# Minibinder mutations against a DUF669 domain-containing protein

The target was a DUF669 domain-containing protein from Candidatus Altiarchaeales archaeon WOR_SM1_86-2.

Target sequence: MDLGFEQLLAEHQQEFSEAEVFDNWMPPVGTYVVSITKFDSGQGSKNDMNLLWWKPTCMIEDVQLEINGKTFTIFYSTKACGIFKGAARVISEDATLNDIVEAHKVFEKSVGIVAEVEILITVAKNGKEYKNCYFRRILKTTASSADVDQAPVEGQAVEAPVDAPLPEPVEAPPVV

Starting binder, the first template: SEEELYIQANSRLGQLGNQGMPNSKLEELFEEFEELLEEAEDDDEAEDEFEEIADQVIQEFLNQ

Predicted complex (target, then binder):
């Protein structure tokens, strides 16, 4: 049977129509306001079911930027727990958080949070650049989830970062 | 250090997730990176192999 190119295209149509338009993209180095729009988590499925991972999806919330509304994902794991703990501390506004179950629950409830993030570059030994995203402070909690389309400007109020500093500068990219 | 390599792997996995890679494939790739790091004699070898696998996975995913 000759399936033909058009039949092959049709076999992919449902995946195509459901796919988000992505590029090989994260925001340039800088500080951004984002909302968390999705959260997934899981564990290893083949060789090491003790590997845990967490994957929030962020959307740029700044109407003055061309990239407003673009999304990117962050991936955390138990193999670099310090980064995950640091993010959970920022999201929960609890700089003393040290319980991984609590960190997981913090992220399970995180959809709708508006936060400030910083995109930084780490340069590997082979010269390749890696962009990493770090939560820096919360601008809006989930208490008002009905304000899905709320402009981050309101969350920009000079509410001092009450417990904002990430406690983990050690493995943050040194940038230097 | 091994933690720095996992931070790099996590960055690539996030990027692949942003490109729409299913979670089940991200999990498999994460386990593959773990195996590379356990089997490598030093961090330089692990880093090179990690980049080769990541590039191949990205190319295969984009060429579906």
């Amino acid at each position: 049977m000759d399936l033909g190119f058009e039949q092959l295209l049709a076999e992919h149509q449902q995946e195509f129509s459901e796919a988000e338009v992505f590029d090989n993209w994260m925001p340039p180095v800088g500080t951004y306001v984002v909302s968390i729009t999705k959260f997934d988590s899981g564990q290893g499925s083949k060789n090491d079911m003790n590997l845990l991972w967490w994957k929030p999806t962020c959307m740029i919330e700044d109407v003055q930027l061309e990239i407003n509304g673009k999304t990117f994902t962050i991936f955390y794991s138990t193999k670099a727990c310090g980064i995950f703990k640091g993010a959970a501390r920022v999201i929960s506004e609890d700089a003393t958080l040290n319980d991984i179950v609590e960190a997981h629950k913090v992220f399970e409830k995180s959809v709708g949070i508006v936060a400030e993030v910083e995109i930084l570059i780490t340069v590997a030994k082979n010269g390749k650049e890696y962009k990493n995203c770090y939560f820096r402070r919360i601008l809006k909690t989930t208490a008002s989830s009905a304000d899905v389309d709320q402009a981050p400007v309101e969350g920009q109020a000079v509410e001092a970062p009450v417990d904002a500093p990430l406690p983990e500068p050690v493995e943050a990219p040194p940038v230097v | 250090s091994e933690e720095e390599l996992y931070i790099q792997a996590n960055s690539r996995l996030g990027q692949l997730g942003n490109q729409g890679m299913p979670n089940s494939k991200l999990e498999e790739l994460f386990e593959e990176f773990e195996e590379l790091l356990e089997e490598a004699e030093d961090d330089d070898e692990a880093e090179d192999e990690f980049e080769e696998i990541a590039d191949q996975v990205i190319q295969e995913f984009l060429n579906q």

All structures were predicted, and every effect on binding was inferred from those models rather than measured.

## Helices 1 and 2 along the target's strands

Q8K/E28A underperformed the template in silico. Binder Lys8 lay against target Tyr130 as glutamine had, and position 28, in helix 2, made no consistent contact before or after. Binder Glu47 lost its hydrogen bond to the backbone of target Lys125. A positive charge may have been unwelcome near this lysine-rich stretch of the target.

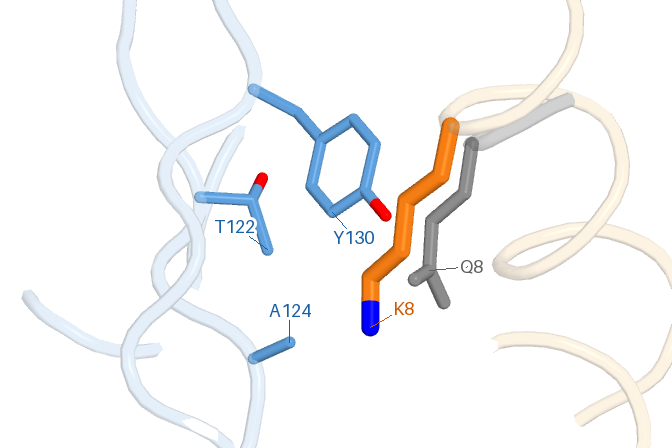
Q8K beside target Thr122, Ala124 and Tyr130, with the old side chain in gray, the new one in orange and target residues in blue. Only one of the repeated predictions is pictured each time, with dashes for its possible hydrogen bonds; some don't hold up in repeat predictions, and the text doesn't count them.

Q8Y/E27S gave a predicted gain and became the template. Binder Tyr8 reached target Ala124 as well as Tyr130, plausibly covering more surface with its ring. Binder Ser27 kept the glutamate's interactions with target Trp53 and added a hydrogen bond to the backbone of target Gln43. In helix 3, binder Asp48 gained a salt bridge to target Lys125, while Glu47 lost its backbone bond there. Either mutation could have driven the gain.

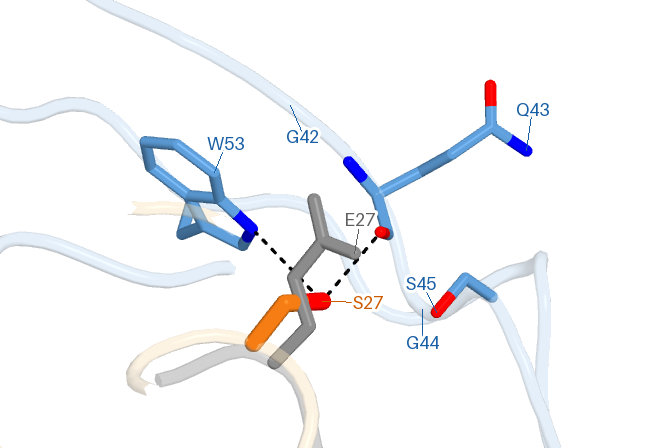
E27S with target Gly42, Gln43, Gly44, Ser45 and Trp53.

L13F/F30V/E35A/D48S brought a large predicted loss. The complex could not be modelled reliably, so only the old contacts offered clues. Binder Leu13 and Phe30 had both rested on target Phe75, with Phe30 also covering Leu51 and Trp53. Binder Glu35 had hydrogen-bonded to target Asn47, and binder Asp48 had paired with target Lys125. Reshaping the hydrophobic contact while removing both polar links may have been too disruptive.

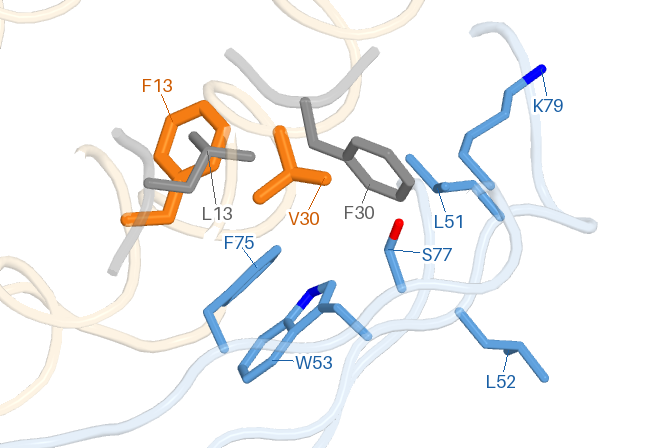
F30V and L13F among target Leu51, Trp53, Phe75, Ser77 and Lys79.

E3H/L13E also fell far below the template in silico, with no dependable binding geometry. In helix 1, binder Glu3 had touched target Ala80, and binder Leu13 target Phe75. Burying a carboxylate against an aromatic ring is usually costly, which made Glu13 a plausible cause, though an unproven one.

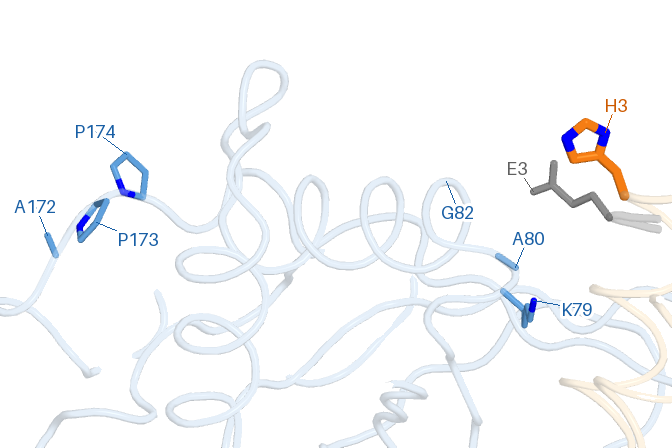
E3H near target Lys79, Ala80 and Gly82.

With Y8K/Q15N, the predicted loss was large. The binder shifted on the target, and its Lys8 kept target Tyr130 but no longer reached Ala124. Binder Asn15 hydrogen-bonded to target Asn24, which the glutamine had only grazed. However, binder Asn10 lost its bond to target Ser77, and binder Asp48 its salt bridge. Both designs with Lys8 had now underperformed, each alongside another mutation.

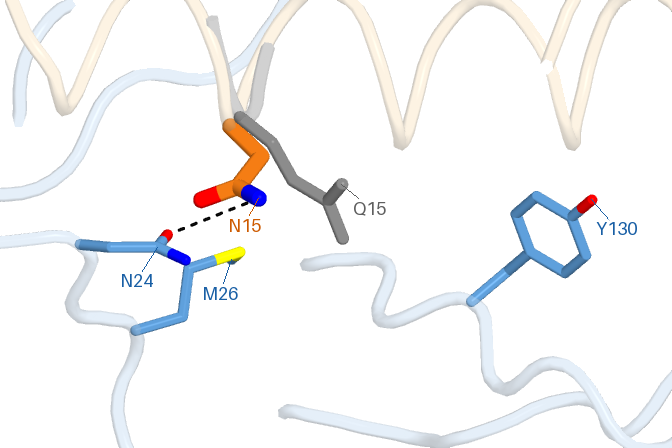
Q15N with target Asn24, Met26 and Tyr130.

## Helix 3 and the ends of helix 1

E3P/E51G underperformed by a wide margin in silico. Binder Pro3 lost the contact with target Ala80. Binder Glu51 had lain along target Ala124, Lys125 and Asn126, hydrogen-bonding to that loop's backbone, whereas glycine merely brushed Asn126. Losing this side chain probably loosened helix 3's hold, and both new residues can destabilize helices.

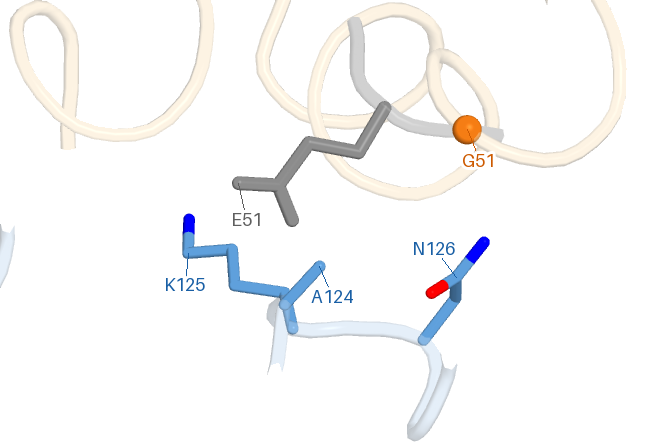
E51G beside target Ala124, Lys125 and Asn126.

For E3V/N18W, the result was a large predicted loss. No trustworthy arrangement of the complex emerged. Binder Asn18, late in helix 1, had sat against target Phe72 and hydrogen-bonded to the backbone of target Trp25. Tryptophan may have been too bulky there, although the replacement of binder Glu3 could also have mattered.

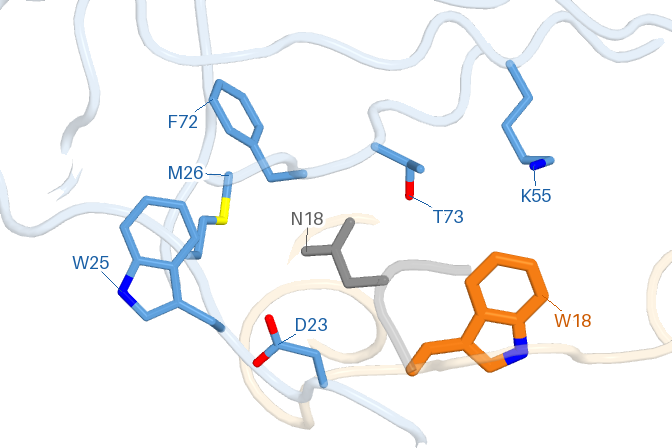
N18W, laid onto the earlier design's pose, with target Trp25, Met26, Phe72 and Thr73.

G17M/E52K heavily underperformed in silico and left the binder's placement uncertain. Binder Gly17 had lightly touched target Thr73, where there may have been no room for methionine. Binder Glu52 had skirted target Asn126 and Lys128, so reversing its charge could have introduced repulsion.

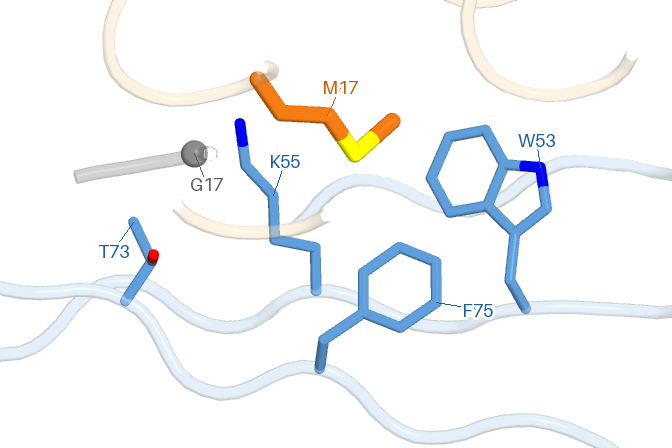
G17M facing target Trp53, Lys55, Thr73 and Phe75.

Y8F/E51D produced a predicted loss. Binder Phe8 preserved the contacts with target Ala124 and Tyr130. The shorter binder Asp51 hydrogen-bonded to target Asn126 and paired with Lys128, but no longer lay along the loop. Binder Asp48 and Asp55 lost their salt bridges, though Glu4 gained one to target Lys125. This rearrangement pointed toward position 51, without excluding a role for the missing tyrosine hydroxyl.

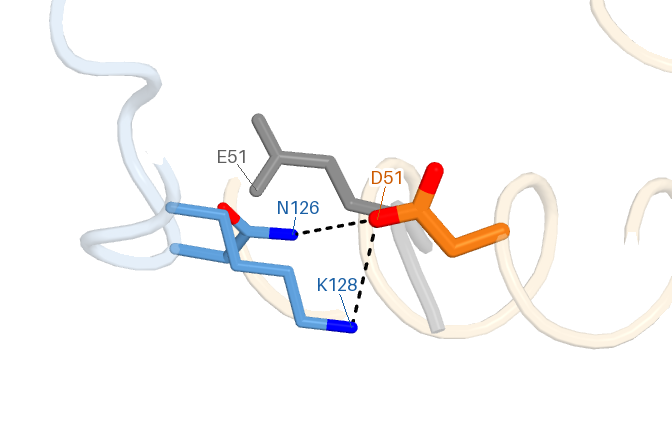
E51D with target Asn126 and Lys128, the old binder laid onto the new pose.

A large predicted loss followed E3K/G20Y. The model could not settle how the binder docked. Binder Gly20, in the turn after helix 1, had only grazed target Phe22, and tyrosine may have strained that turn or crowded the target. Binder Lys3 also reversed a charge near target Lys79.

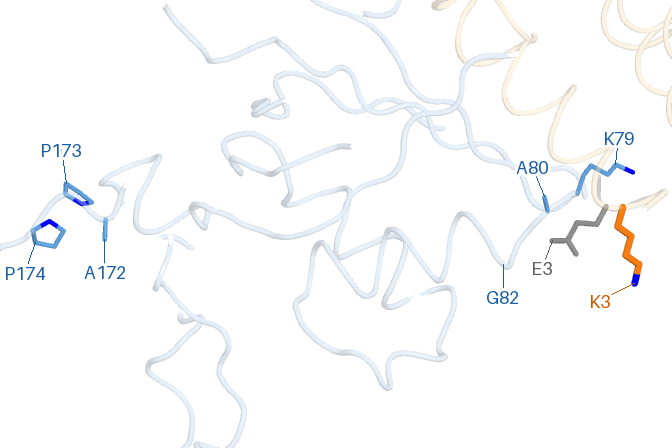
E3K near target Lys79, Ala80 and Gly82.

## The surface around target Phe75 and Lys79

P22S/F30L outperformed the template in silico and replaced it. Binder position 22, in the turn, had no regular target contact in either form. Binder Leu30 retained target Leu51, Trp53, Phe75 and Ser77 but gave up Lys79, while binder Leu26 newly reached Phe75. Leucine may have let helix 2 settle more closely, or serine may have relaxed the turn.

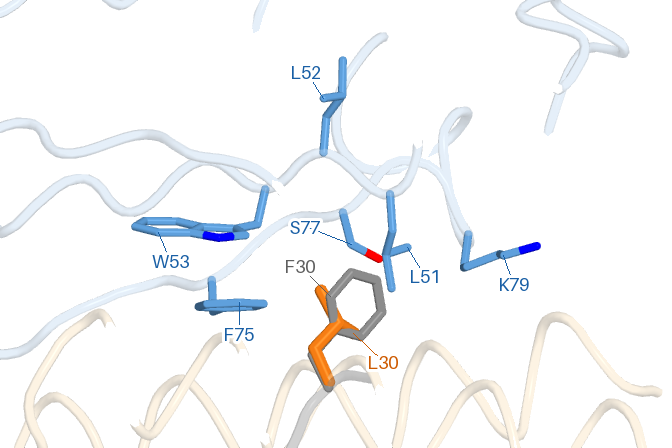
F30L among target Leu51, Trp53, Phe75, Ser77 and Lys79.

G14S/E34S fared far worse in silico than this new template. Binder Gly14 had lightly touched target Thr73 and Phe75, whereas Ser14 hydrogen-bonded to both and pressed against Ile74. Binder Ser34 traded the glutamate's salt bridge with target Lys79 for a hydrogen bond, shedding its contact with Leu51 and a like-charge approach to Asp48. The added bonds evidently did not compensate for whatever was lost.

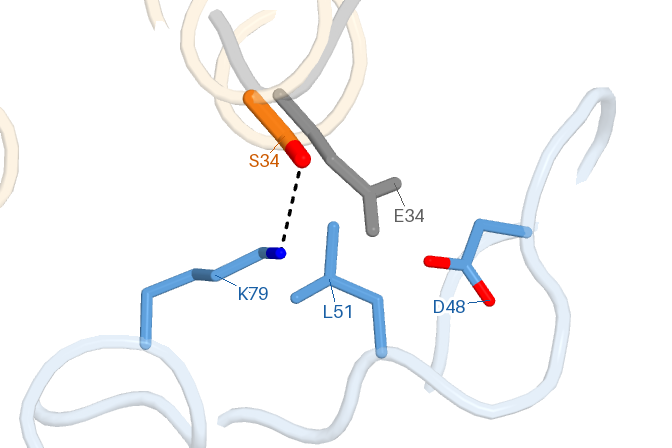
E34S with target Asp48, Leu51 and Lys79.

I7Q/E34S registered a predicted loss. Binder Gln7 stayed against target Ile83 and added a hydrogen bond to Tyr134, while binder Ser34 only skimmed target Asp48, Leu51 and Lys79. The missing salt bridge, or a less hydrophobic partner for Ile83, may have been responsible.

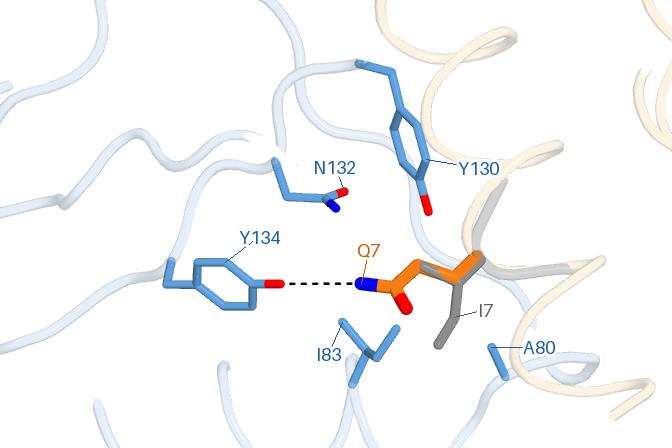
I7Q among target Ala80, Ile83, Tyr130, Asn132 and Tyr134.

S1N/G14S underperformed sharply in silico. Binder position 1 stayed clear of the target, and binder Ser14 again hydrogen-bonded to target Thr73 and Phe75. Two large losses sharing G14S suggested that glycine mattered here, perhaps by letting helix 1 lie close to the strand. The contacts alone did not explain the penalty.

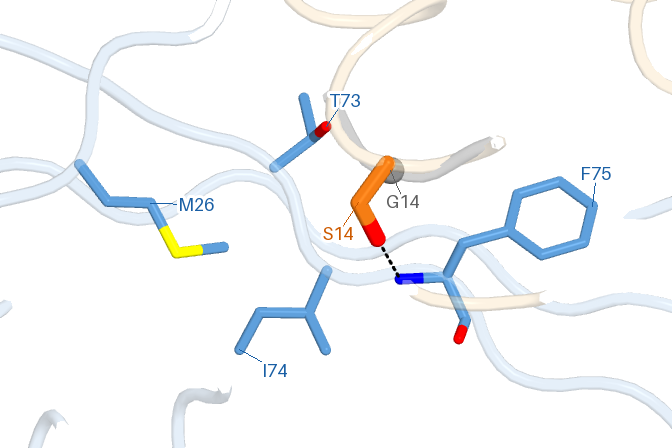
G14S against target Met26, Thr73, Ile74 and Phe75.

I7Q/N10M/N18S/E34S delivered a predicted gain and was carried forward. Binder Met10 gave up asparagine's hydrogen bond to target Ser77 but spread across Phe75, Tyr76, Ser77 and Ala80. Binder Ser18 exchanged the bond to target Trp25 for hydrogen bonds to the backbone and side chain of Thr73. Binder Gln7 touched target Ile83 and Asn132. Target Lys79 now lay against binder Ser34 and Leu37 and paired with binder Glu38. Because I7Q/E34S had underperformed on the same template, the gain depended on adding N10M, N18S or both.

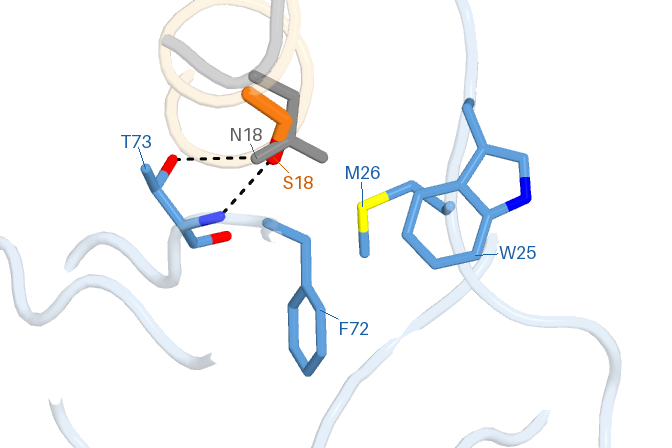
N18S with target Trp25, Met26, Phe72 and Thr73.

## Contacts with the target's 124–132 segment and Lys79

S11N/L37V underperformed the updated template in silico. Binder Asn11 preserved serine's contact with target Tyr130 and its hydrogen bond to the Lys131 backbone, but binder Tyr8 lost target Ala124 and binder Ser18 lost a bond to target Thr73. The larger asparagine may have nudged helix 1. Binder Val37 also fell short of target Lys79, which leucine had reached.

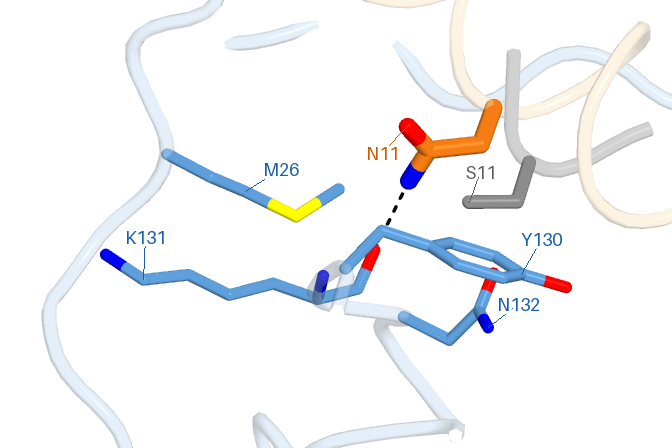
S11N beside target Met26, Tyr130, Lys131 and Asn132.

E4Q/Q7P/M10Q/E47Q came out as a large predicted loss. The binder moved, and its Gln4 lost a faint contact with target Tyr130. Binder Pro7 kept target Ile83 but not Asn132, and may have distorted helix 1. Binder Gln10 hydrogen-bonded to target Ser77 but lost Phe75 and Ala80, while binder Gln47 forfeited a salt bridge to target Lys125. The individual costs could not be separated.

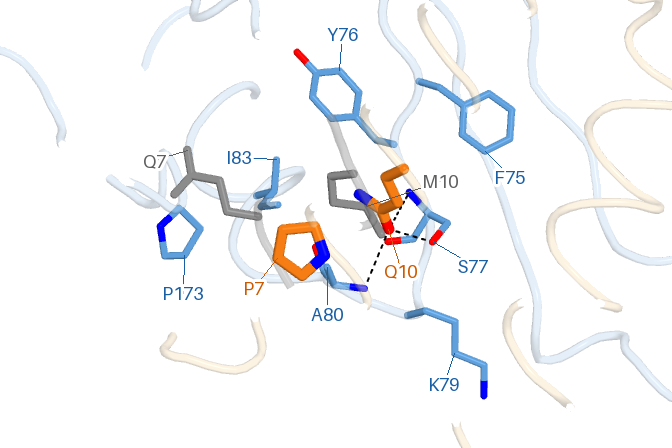
M10Q and Q7P with target Phe75, Tyr76, Ser77, Ala80 and Ile83.

E38D/E52D outperformed the template in silico and was kept. Both shorter acids retained their partners: binder Asp38 paired with target Lys79, and binder Asp52 hydrogen-bonded to target Asn126. Binder Ser27 regained contact with target Trp53. Such small contact changes did not clearly explain the gain.

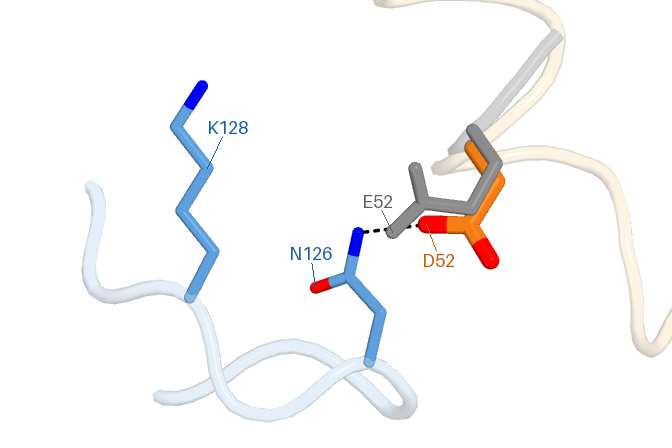
E52D near target Asn126 and Lys128.

## The resulting interface

That design was the best overall. It carried I7Q/Q8Y/N10M/N18S/P22S/E27S/F30L/E34S/E38D/E52D, had a confidently modelled interface and far outperformed the starting binder in silico.

Best design: SEEELYQYAMSRLGQLGSQGMSNSKLSELLEEFSELLDEAEDDDEAEDEFEDIADQVIQEFLNQ

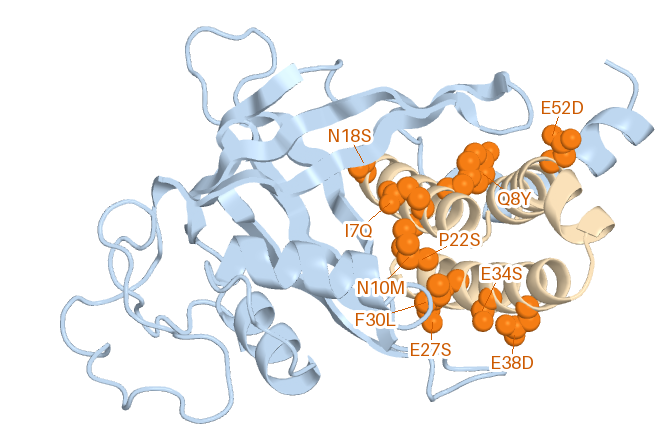
The whole final complex, with the target in pale blue, the binder in pale orange and side chains that differ from the start as orange spheres.

Since mutations always came in groups, the preferences at single positions remained inferences. The predictions favored a hydrophobic center of binder Leu13, Leu26 and Leu30 around target Phe75, with Leu30 also covering Leu51 and Trp53. Beside it, they favored methionine at binder position 10, across target Tyr76, Ser77 and Ala80, and tyrosine at position 8, against target Ala124 and Tyr130.

Small side chains were preferred where the helices met the target's strands: binder Ser11, Gly14, Gly17, Ser18 and Ser27, with the last two hydrogen-bonding to the target backbone. Binder Glu31 and Glu35 held the target's 44–48 loop in the model. Acids suited the lysine-rich rim, with binder Asp38 at target Lys79, binder Glu47 and Asp48 at target Lys125, and binder Asp55 at target Lys128. Binder position 51 appeared to need glutamate's length.

The predictions argued against lysine at binder positions 8 and 52, charge at 13, bulk at 17, 18 and 20, and proline in helix 1. Replacing binder Glu3 always accompanied a large predicted loss, though never on its own. Extra hydrogen bonds were no guarantee of a predicted gain, and at binder position 14 the models favored having no side chain at all.